# Editing a nanobody against an archaeal KaiC-like domain-containing protein

Target, a KaiC-like domain-containing protein from Archaea (possibly one domain of it): MDLIEEVKNKQIVLVVLPKTQYTNKLIEVVKAVDVVSNKVCYVCLNKPYNSIIDNLKANNLDLDKYFFIDVLTSTVKTPEPTDNCEFVQSPSALTDISLAFTKAVQEMNCNNVLFDAISTLTIYQDIGEIIKFTQNLMTKARVSGVKSVYIALKEDSDELVKDLTMFVDGVVELG

Starting nanobody, numbered sequentially along the chain: QVQLQESGGGLVQPGGSLRLSCAASGTDSGLYEAGWYRQAPGKERELVASISILIGPSYAESVEGRFTISRDNVKNTLYLQMNSLKPEDTAMYYCRDDFDNSWGQGTQVTVSS

The two are predicted to dock like this:
Amino acid sequence: MDLIEEVKNKQIVLVVLPKTQYTNKLIEVVKAVDVVSNKVCYVCLNKPYNSIIDNLKANNLDLDKYFFIDVLTSTVKTPEPTDNCEFVQSPSALTDISLAFTKAVQEMNCNNVLFDAISTLTIYQDIGEIIKFTQNLMTKARVSGVKSVYIALKEDSDELVKDLTMFVDGVVELG
Amino acid sequence: QVQLQESGGGLVQPGGSLRLSCAASGTDSGLYEAGWYRQAPGKERELVASISILIGPSYAESVEGRFTISRDNVKNTLYLQMNSLKPEDTAMYYCRDDFDNSWGQGTQVTVSS
Repeated sequence: MDLIEEVKNKQIVLVVLPKTQYTNKLIEVVKAVDVVSNKVCYVCLNKPYNSIIDNLKANNLDLDKYFFIDVLTSTVKTPEPTDNCEFVQSPSALTDISLAFTKAVQEMNCNNVLFDAISTLTIYQDIGEIIKFTQNLMTKARVSGVKSVYIALKEDSDELVKDLTMFVDGVVELG
Repeated sequence: QVQLQESGGGLVQPGGSLRLSCAASGTDSGLYEAGWYRQAPGKERELVASISILIGPSYAESVEGRFTISRDNVKNTLYLQMNSLKPEDTAMYYCRDDFDNSWGQGTQVTVSS
């Protein structure tokens, strides 16, 4: 299955990949999202902002194309404010993540939102709450005409993937 | 502030092995969310191995099956075991805590016959 064609032609895409291939396959997903987007909102749910920007730089991606939502850095230190990243206090603060999503779409003009990785949230919240949260964001994206891509790690997310598959426009399994 | 000291680099023949070490001081993070990067002359710095509490280890395609990232919780030390080394692995290697903004001096790995 061609990842770029799915991301190009579908509004909401679920990408499932194995944990052991995360480093390898993540950049493949990011490049596919980048090539079809004018401005990308990158939601840092697994690795923090600083790690993600280093990886993007290493792959010659233009950081000016990105706005970030970081849910991790504030759990360990007070982040230094930046214009291109919204720091949320924790991955369990779903309301604040939703507000940051709205800012990215409405104020920062992002036309695609990448969740890296939505399955990570199930460690912090009940899976039913994560499903409801994710469906609400999908509804907001559809109303706004914004694309979104959700990464799920295969080993941790069987029930989550089954439920989300009913609401997305495409599913891509990598690895 | 985290201060990182990489060590264990050197000159090795193709097919050989090296074990890199990264010691963290000035913080109690222990490098639980961390990675190893490398930079060859004239190229961009690239992530080769990553470790996190949630995912465990993961690797770039070019090193998968040959490199192993690990952490010693008692020593707060991050390791990179590099086996079956190739000339293409020649680079300066850096460790990094995911929450830190700075880079150390790195440790040179040279693979040549």

All structures here were computed, and every effect on binding was judged from a structure prediction model's scoring of the interface, not measured.

## The CDR2 loop and its CDR3 partner

The first design changed isoleucine 55 to valine in the nanobody's CDR2 and was superior to the starting sequence by the score. The starting nanobody could not be placed reliably on the target, whereas Val55 settled against the target's Lys19 and Tyr22. Valine is branched and hydrophobic like isoleucine but one carbon smaller, which may have suited a tight space. This design became the reference, the best so far and the base for further edits.

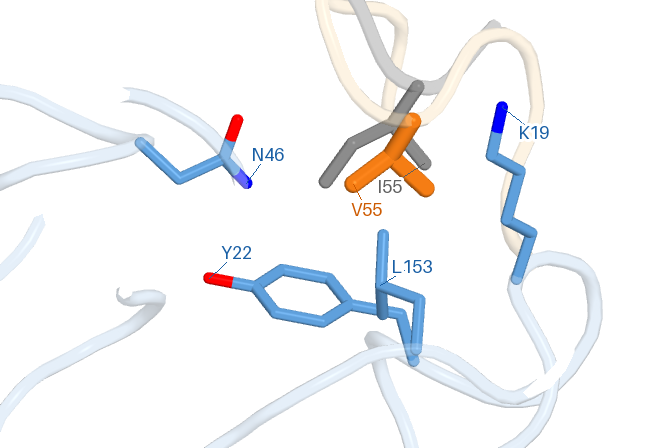
Isoleucine 55 to valine, with the old side chain in gray, the new one in orange, and target residues Lys19, Tyr22, Asn46 and Leu153 in blue. The close-ups each come from a single predicted structure, whose polar contacts are dashed; only those that persist from model to model count as bonds in the text.

Tyrosine 59 to glutamine in CDR2, together with phenylalanine 99 to methionine in CDR3, gave a superior score and a new reference. Position 59 only grazed the target before and after. Flexible Met99 kept the ring's contacts with the target's hydrophobic Pro48, Leu72 and Val76, while giving up Thr73. Nearby, the binder's Arg96 gained contacts with the target's Asn50 and Ser51, and the backbone of its Asp100 bonded to target Lys77, although its Asn101 lost a hydrogen bond to Asn50. CDR3 may have seated better, but neither edit could be credited alone.

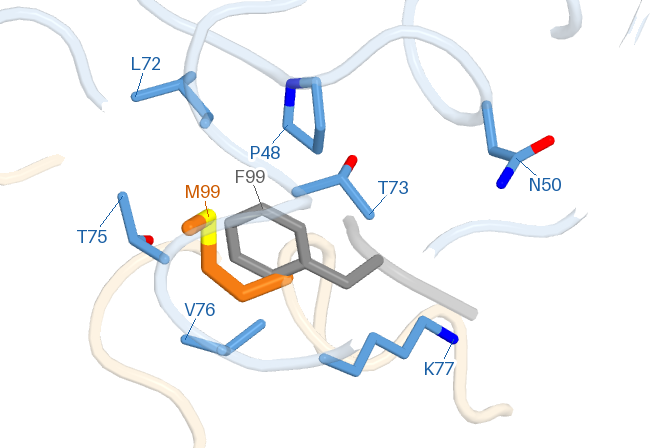
Phenylalanine 99 to methionine, among target residues including Pro48, Leu72, Thr73 and Val76.

The next design paired serine 58 to tyrosine in CDR2 with aspartate 100 to glutamate in CDR3. It was far inferior by the score. Ser58 had hydrogen-bonded to the side chain and backbone of the target's Thr23, and Asp100 to target Lys77, but now no dependable binding mode emerged. A bulky ring may not have fitted where serine did, though the glutamate could also have contributed.

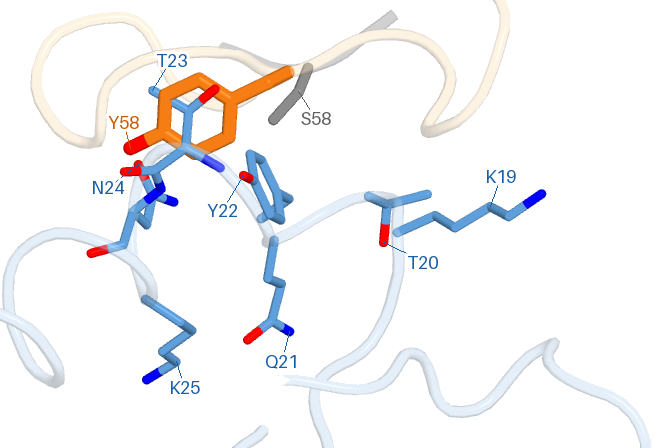
Serine 58 to tyrosine, laid onto the reference pose beside target residues Lys19 through Lys25.

Changing leucine 54 to methionine in CDR2 proved inferior to the reference. Leu54 had nestled among the target's Asn46, Ser119, Thr120, Ile123 and Leu153. Methionine kept the backbone hydrogen bond to target Lys19 but traded Asn46 and Leu153 for Asp156, and the binder's Ser50 switched its hydrogen bond from target Lys47 to Thr23. In this background, an unbranched chain seemed to fill the site less well.

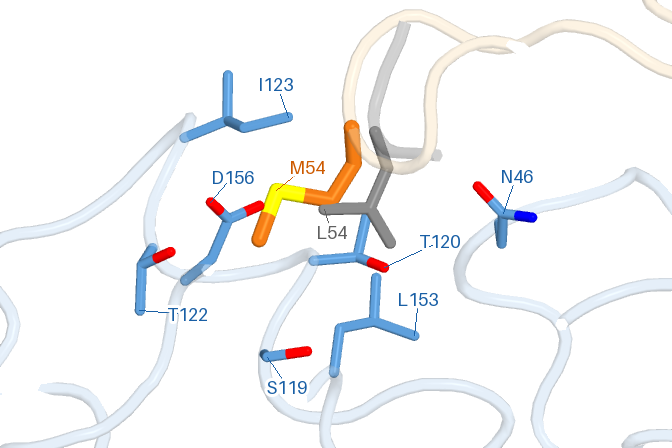
Leucine 54 to methionine, with target residues including Asn46, Ile123, Leu153 and Asp156.

With proline 57 to threonine, also in CDR2, the score was far inferior. Pro57 had merely brushed the target's Lys19, yet without it the nanobody had no reliable placement. So light a contact did not explain the result; proline's rigid backbone may have held the loop in shape.

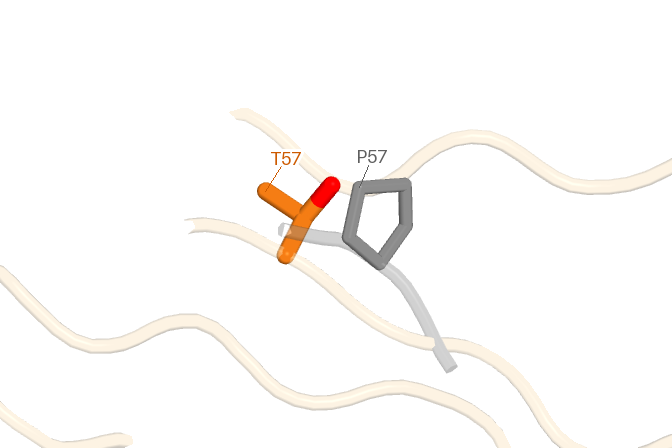
Proline 57 to threonine, with no target residue close enough to be drawn.

In CDR3, arginine 96 to glutamine made the design far inferior by the score. Arg96 had formed a salt bridge with the target's Asp54, lain against Ser51 and hydrogen-bonded to the backbone of Asn50. With glutamine the pose became uncertain, plausibly because a shorter, neutral side chain offered neither the reach nor the charge.

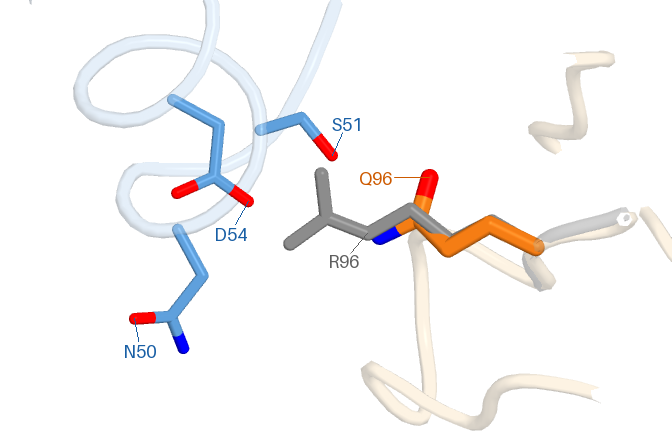
Arginine 96 to glutamine, laid onto the reference pose near target residues Asn50, Ser51 and Asp54.

## Around the target's Lys47, Asn50 and Lys77

Glutamate 33 to aspartate, in CDR1, was far superior by the score and was carried forward. Both side chains only skimmed the target's Asn46 and Lys47, and the one new contact lay elsewhere, between the binder's Ser58 and the target's Thr20. The edit kept the negative charge on a shorter side chain, but the contacts did not account for so large a gain.

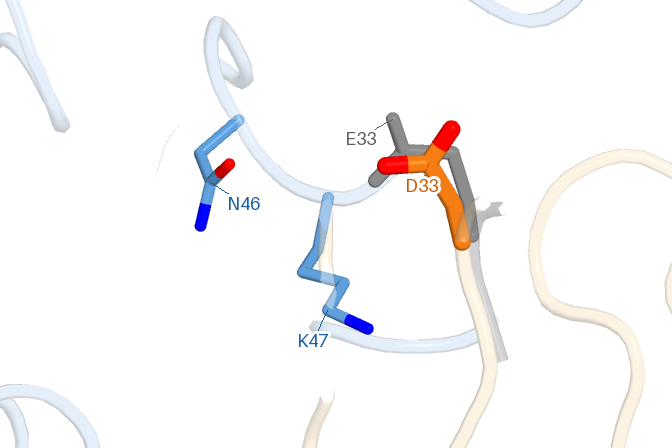
Glutamate 33 to aspartate, beside target residues Asn46 and Lys47.

Serine 50 to glycine in CDR2 came with aspartate 100 to serine in CDR3, and the pair scored as far inferior to the new reference. Ser50 had hydrogen-bonded to the target's Lys47, and the Asp100 backbone to its Lys77; afterwards the complex could not be modelled with confidence. Glycine removes the hydroxyl and loosens the backbone, making it a plausible cause, but the edits were not separated.

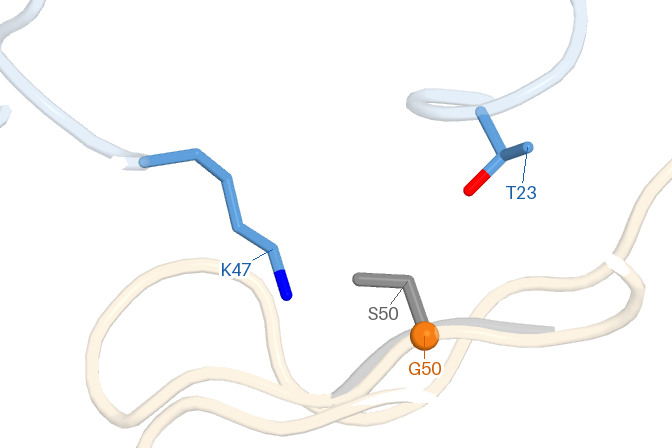
Serine 50 to glycine, with target residues Thr23 and Lys47.

On its own, aspartate 100 to glutamine yielded an inferior score. The hydrogen bond to the target's Lys77 survived, as it came from the binder's backbone. The contacts therefore offered no explanation for the decline.

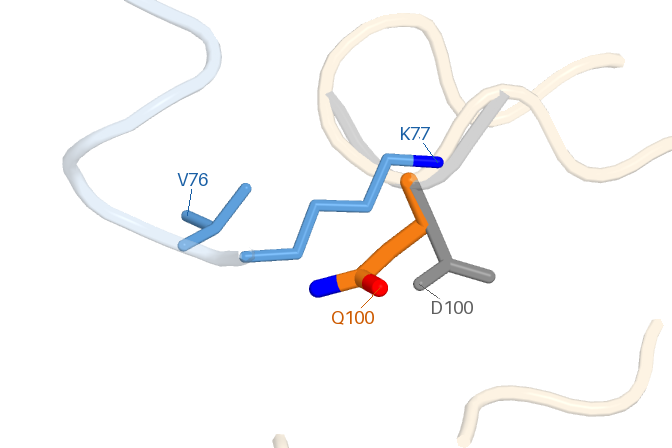
Aspartate 100 to glutamine, next to target residues Val76 and Lys77.

A design carrying serine 52 to glycine in CDR2 came out far inferior. Ser52 had made a hydrogen bond to the target's Asn46, and the glycine variant found no trustworthy pose. Loss of that bond, extra loop flexibility or both could have been responsible.

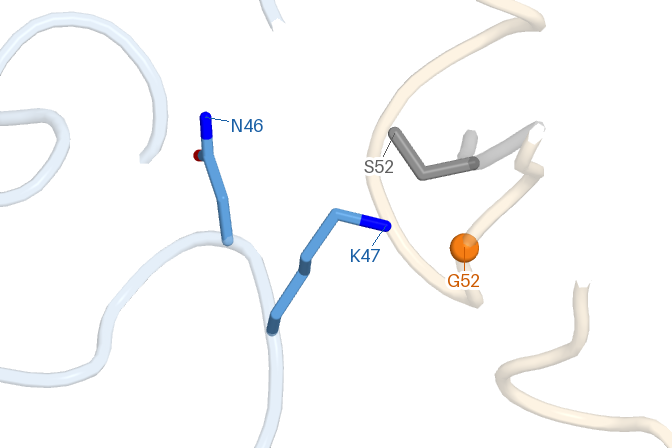
Serine 52 to glycine, near target residues Asn46 and Lys47.

When the edit was arginine 96 to tyrosine in CDR3, the score was far inferior. Arginine's links to the target's Asn50, Ser51 and Asp54 gave way to an unreliable placement. Neither glutamine nor a large aromatic ring had stood in for it, suggesting that a positive charge within reach of Asp54 mattered.

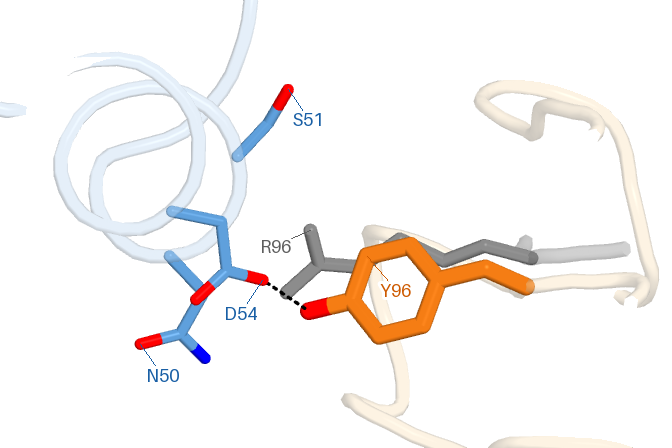
Arginine 96 to tyrosine, with target residues Asn50, Ser51 and Asp54.

Aspartate 98 to asparagine, in the same loop, was far inferior by the score. Asp98 had formed a salt bridge with the target's Lys47, touched Pro48 and hydrogen-bonded to Ser51, whereas Asn98 only rested against Ser51. The pose shifted: the binder's Asp33 took up a salt bridge with Lys47, but its Ala34 and Ser50 lost their hydrogen bonds to that lysine. Because asparagine is nearly the same shape as aspartate, the missing charge was the likely cause.

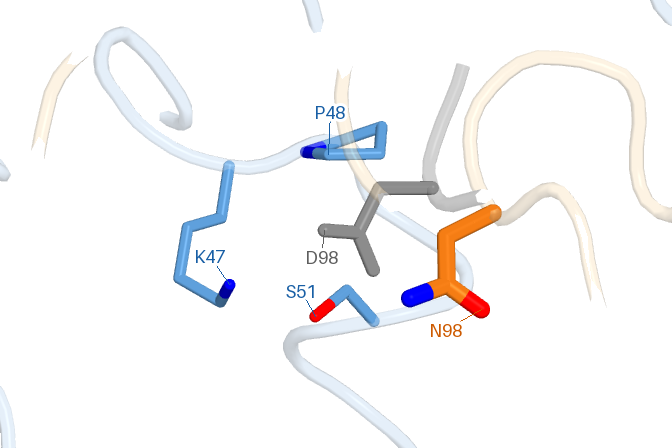
Aspartate 98 to asparagine, beside target residues Lys47, Pro48 and Ser51.

Further along CDR3, asparagine 101 to glutamine produced a far inferior score. Asn101 had simply leaned on the target's Asn50, while the longer Gln101 hydrogen-bonded to both Asn50 and Lys77. However, the binder's Arg96 lost its contacts with the target's Asn50 backbone and Ser51. The new bonds may have displaced more valuable ones.

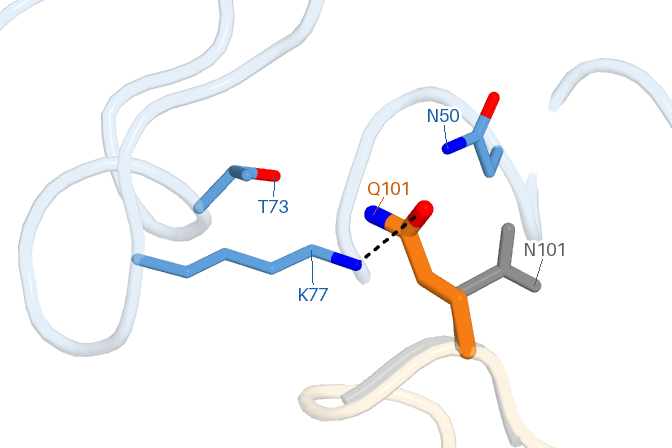
Asparagine 101 to glutamine, with target residues Asn50, Thr73 and Lys77.

## CDR2 beside the target's Ile123 and Thr23

Two CDR2 edits, isoleucine 51 to valine and leucine 54 to phenylalanine, were jointly inferior to the reference. Both positions kept their backbone hydrogen bonds, to the target's Lys47 and Lys19 respectively. Phe54 still met the target's Thr120 and Ile123 and reached Tyr124, but lost Asn46, Ser119 and Leu153. The ring may have been too bulky for leucine's site, although an effect of Val51 could not be excluded.

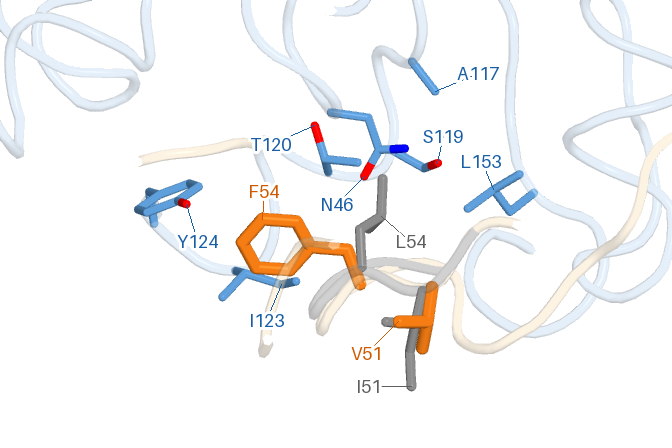
Leucine 54 to phenylalanine and isoleucine 51 to valine, with target residues including Thr120, Ile123, Tyr124 and Leu153.

The score for valine 55 to glutamine in CDR2 was far inferior. Valine's packing against the target's Lys19 and Tyr22 gave way to an uncertain pose, as with the original isoleucine. Together, these results suggested a preference for a compact hydrophobic side chain.

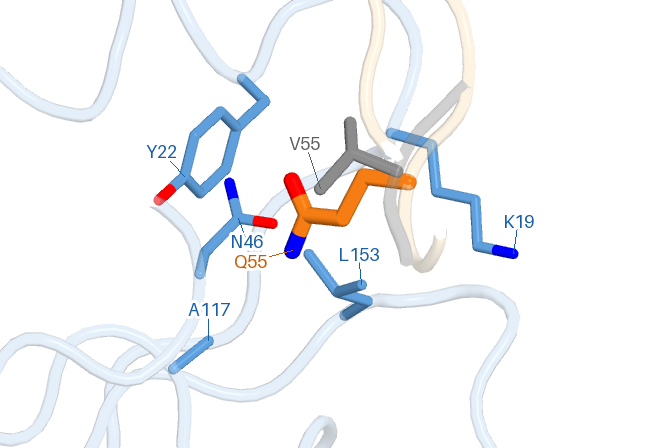
Valine 55 to glutamine, laid onto the reference pose near target residues including Lys19, Tyr22 and Leu153.

Combining isoleucine 53 to arginine with serine 58 to aspartate, both in CDR2, gave a design superior by the score, which became the reference. Position 53 made no lasting target contact in either form. Asp58 kept serine's hydrogen bonds to the target's Thr23, added one to the backbone of Tyr22, and lay against Thr23 instead of Thr20. The backbone of the binder's framework Glu61 also bonded to target Asn24, while binder Leu47 lost contact with Thr23. A short carboxylate is well suited to accepting bonds from backbone amides, which may explain the gain, though Arg53 could have shared in it.

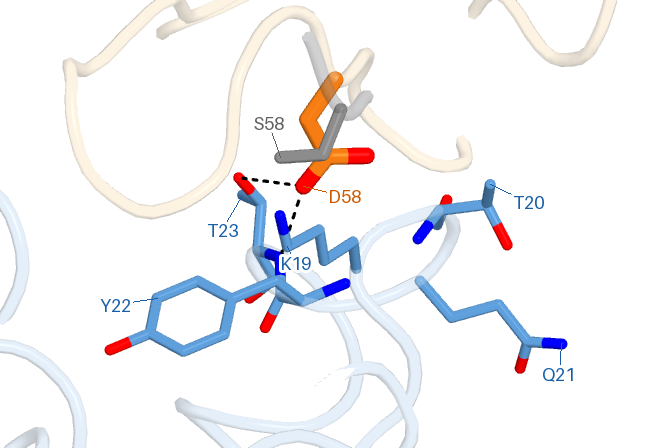
Serine 58 to aspartate, beside target residues Lys19 through Thr23.

Leucine 54 to methionine was then made in this new background, and it scored about level with the reference. This time methionine retained the target's Leu153 and lost only Asn46, which may be why the earlier penalty did not recur. Leucine stayed in place.

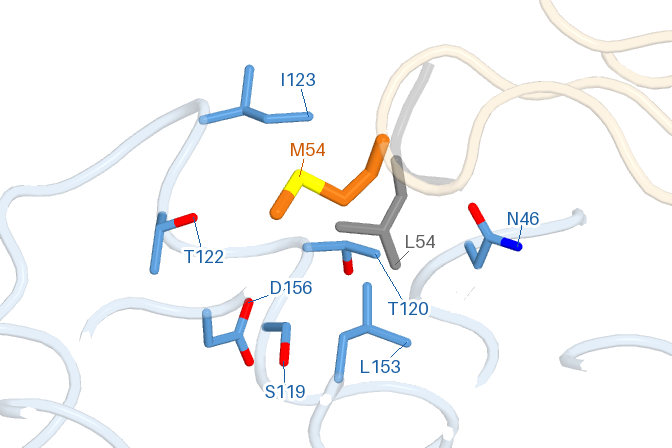
Leucine 54 to methionine, among target residues including Ser119, Thr120, Ile123 and Leu153.

## CDR3 beside the target's Val76

Aspartate 100 to tyrosine in CDR3 was superior by the score and was kept. Tyr100 preserved the backbone hydrogen bond to the target's Lys77 and added packing against Val76, while the binder's Asp98 gained packing against target Ser51. The ring probably offered Val76 a nonpolar surface that neither aspartate nor glutamine had supplied.

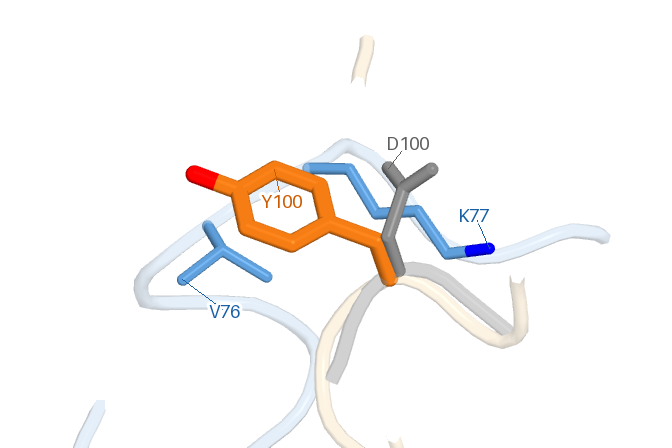
Aspartate 100 to tyrosine, next to target residues Val76 and Lys77.

## The interface as a whole

That design was the best overall, far superior to the start by the score and with a confidently predicted interface. It carried Asp33, Arg53, Val55, Asp58, Gln59, Met99 and Tyr100.

Final nanobody: QVQLQESGGGLVQPGGSLRLSCAASGTDSGLYDAGWYRQAPGKERELVASISRLVGPDQAESVEGRFTISRDNVKNTLYLQMNSLKPEDTAMYYCRDDMYNSWGQGTQVTVSS

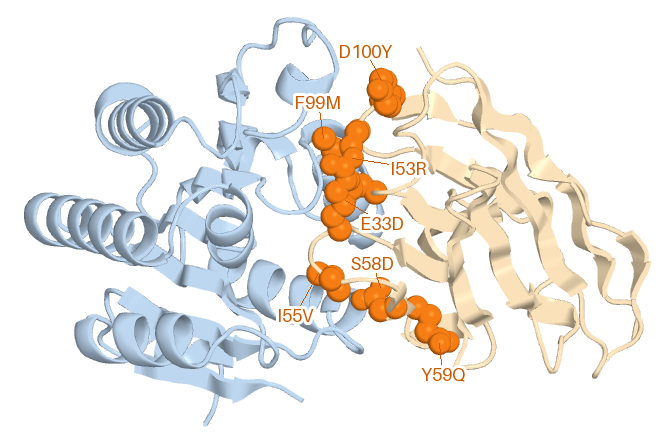
The whole final complex, with the target in pale blue, the binder in pale orange and the side chains that differ from the start as orange spheres.

In CDR2, the predictions favored small polar side chains for hydrogen bonding: Ser50 to the target's Lys47, Ser52 to its Asn46, and Asp58 to its Tyr22 and Thr23. The backbones of the binder's Ala34 and Ile51 also held Lys47. Modest aliphatic side chains supplied the packing, with Leu54 by the target's Ile123 and Leu153, and Val55 by its Lys19 and Tyr22. The binder's Pro57 and, in CDR1, Asp33 were strongly preferred despite making little contact.

In CDR3, the predictions favored two complementary charges, Arg96 against the target's Asp54 and Asp98 against its Lys47. Beside them, Met99 and Tyr100 covered the target's hydrophobic patch of Pro48, Leu72 and Val76. For predicted binding, the edits to avoid were neutralizing either charge, putting glycine in place of the CDR2 serines, replacing Pro57, and enlarging the side chain at 55 or 101. Aromatic rings at binder positions 54 and 58 also looked unfavorable, though these, like glycine at 50, were seen only alongside another edit.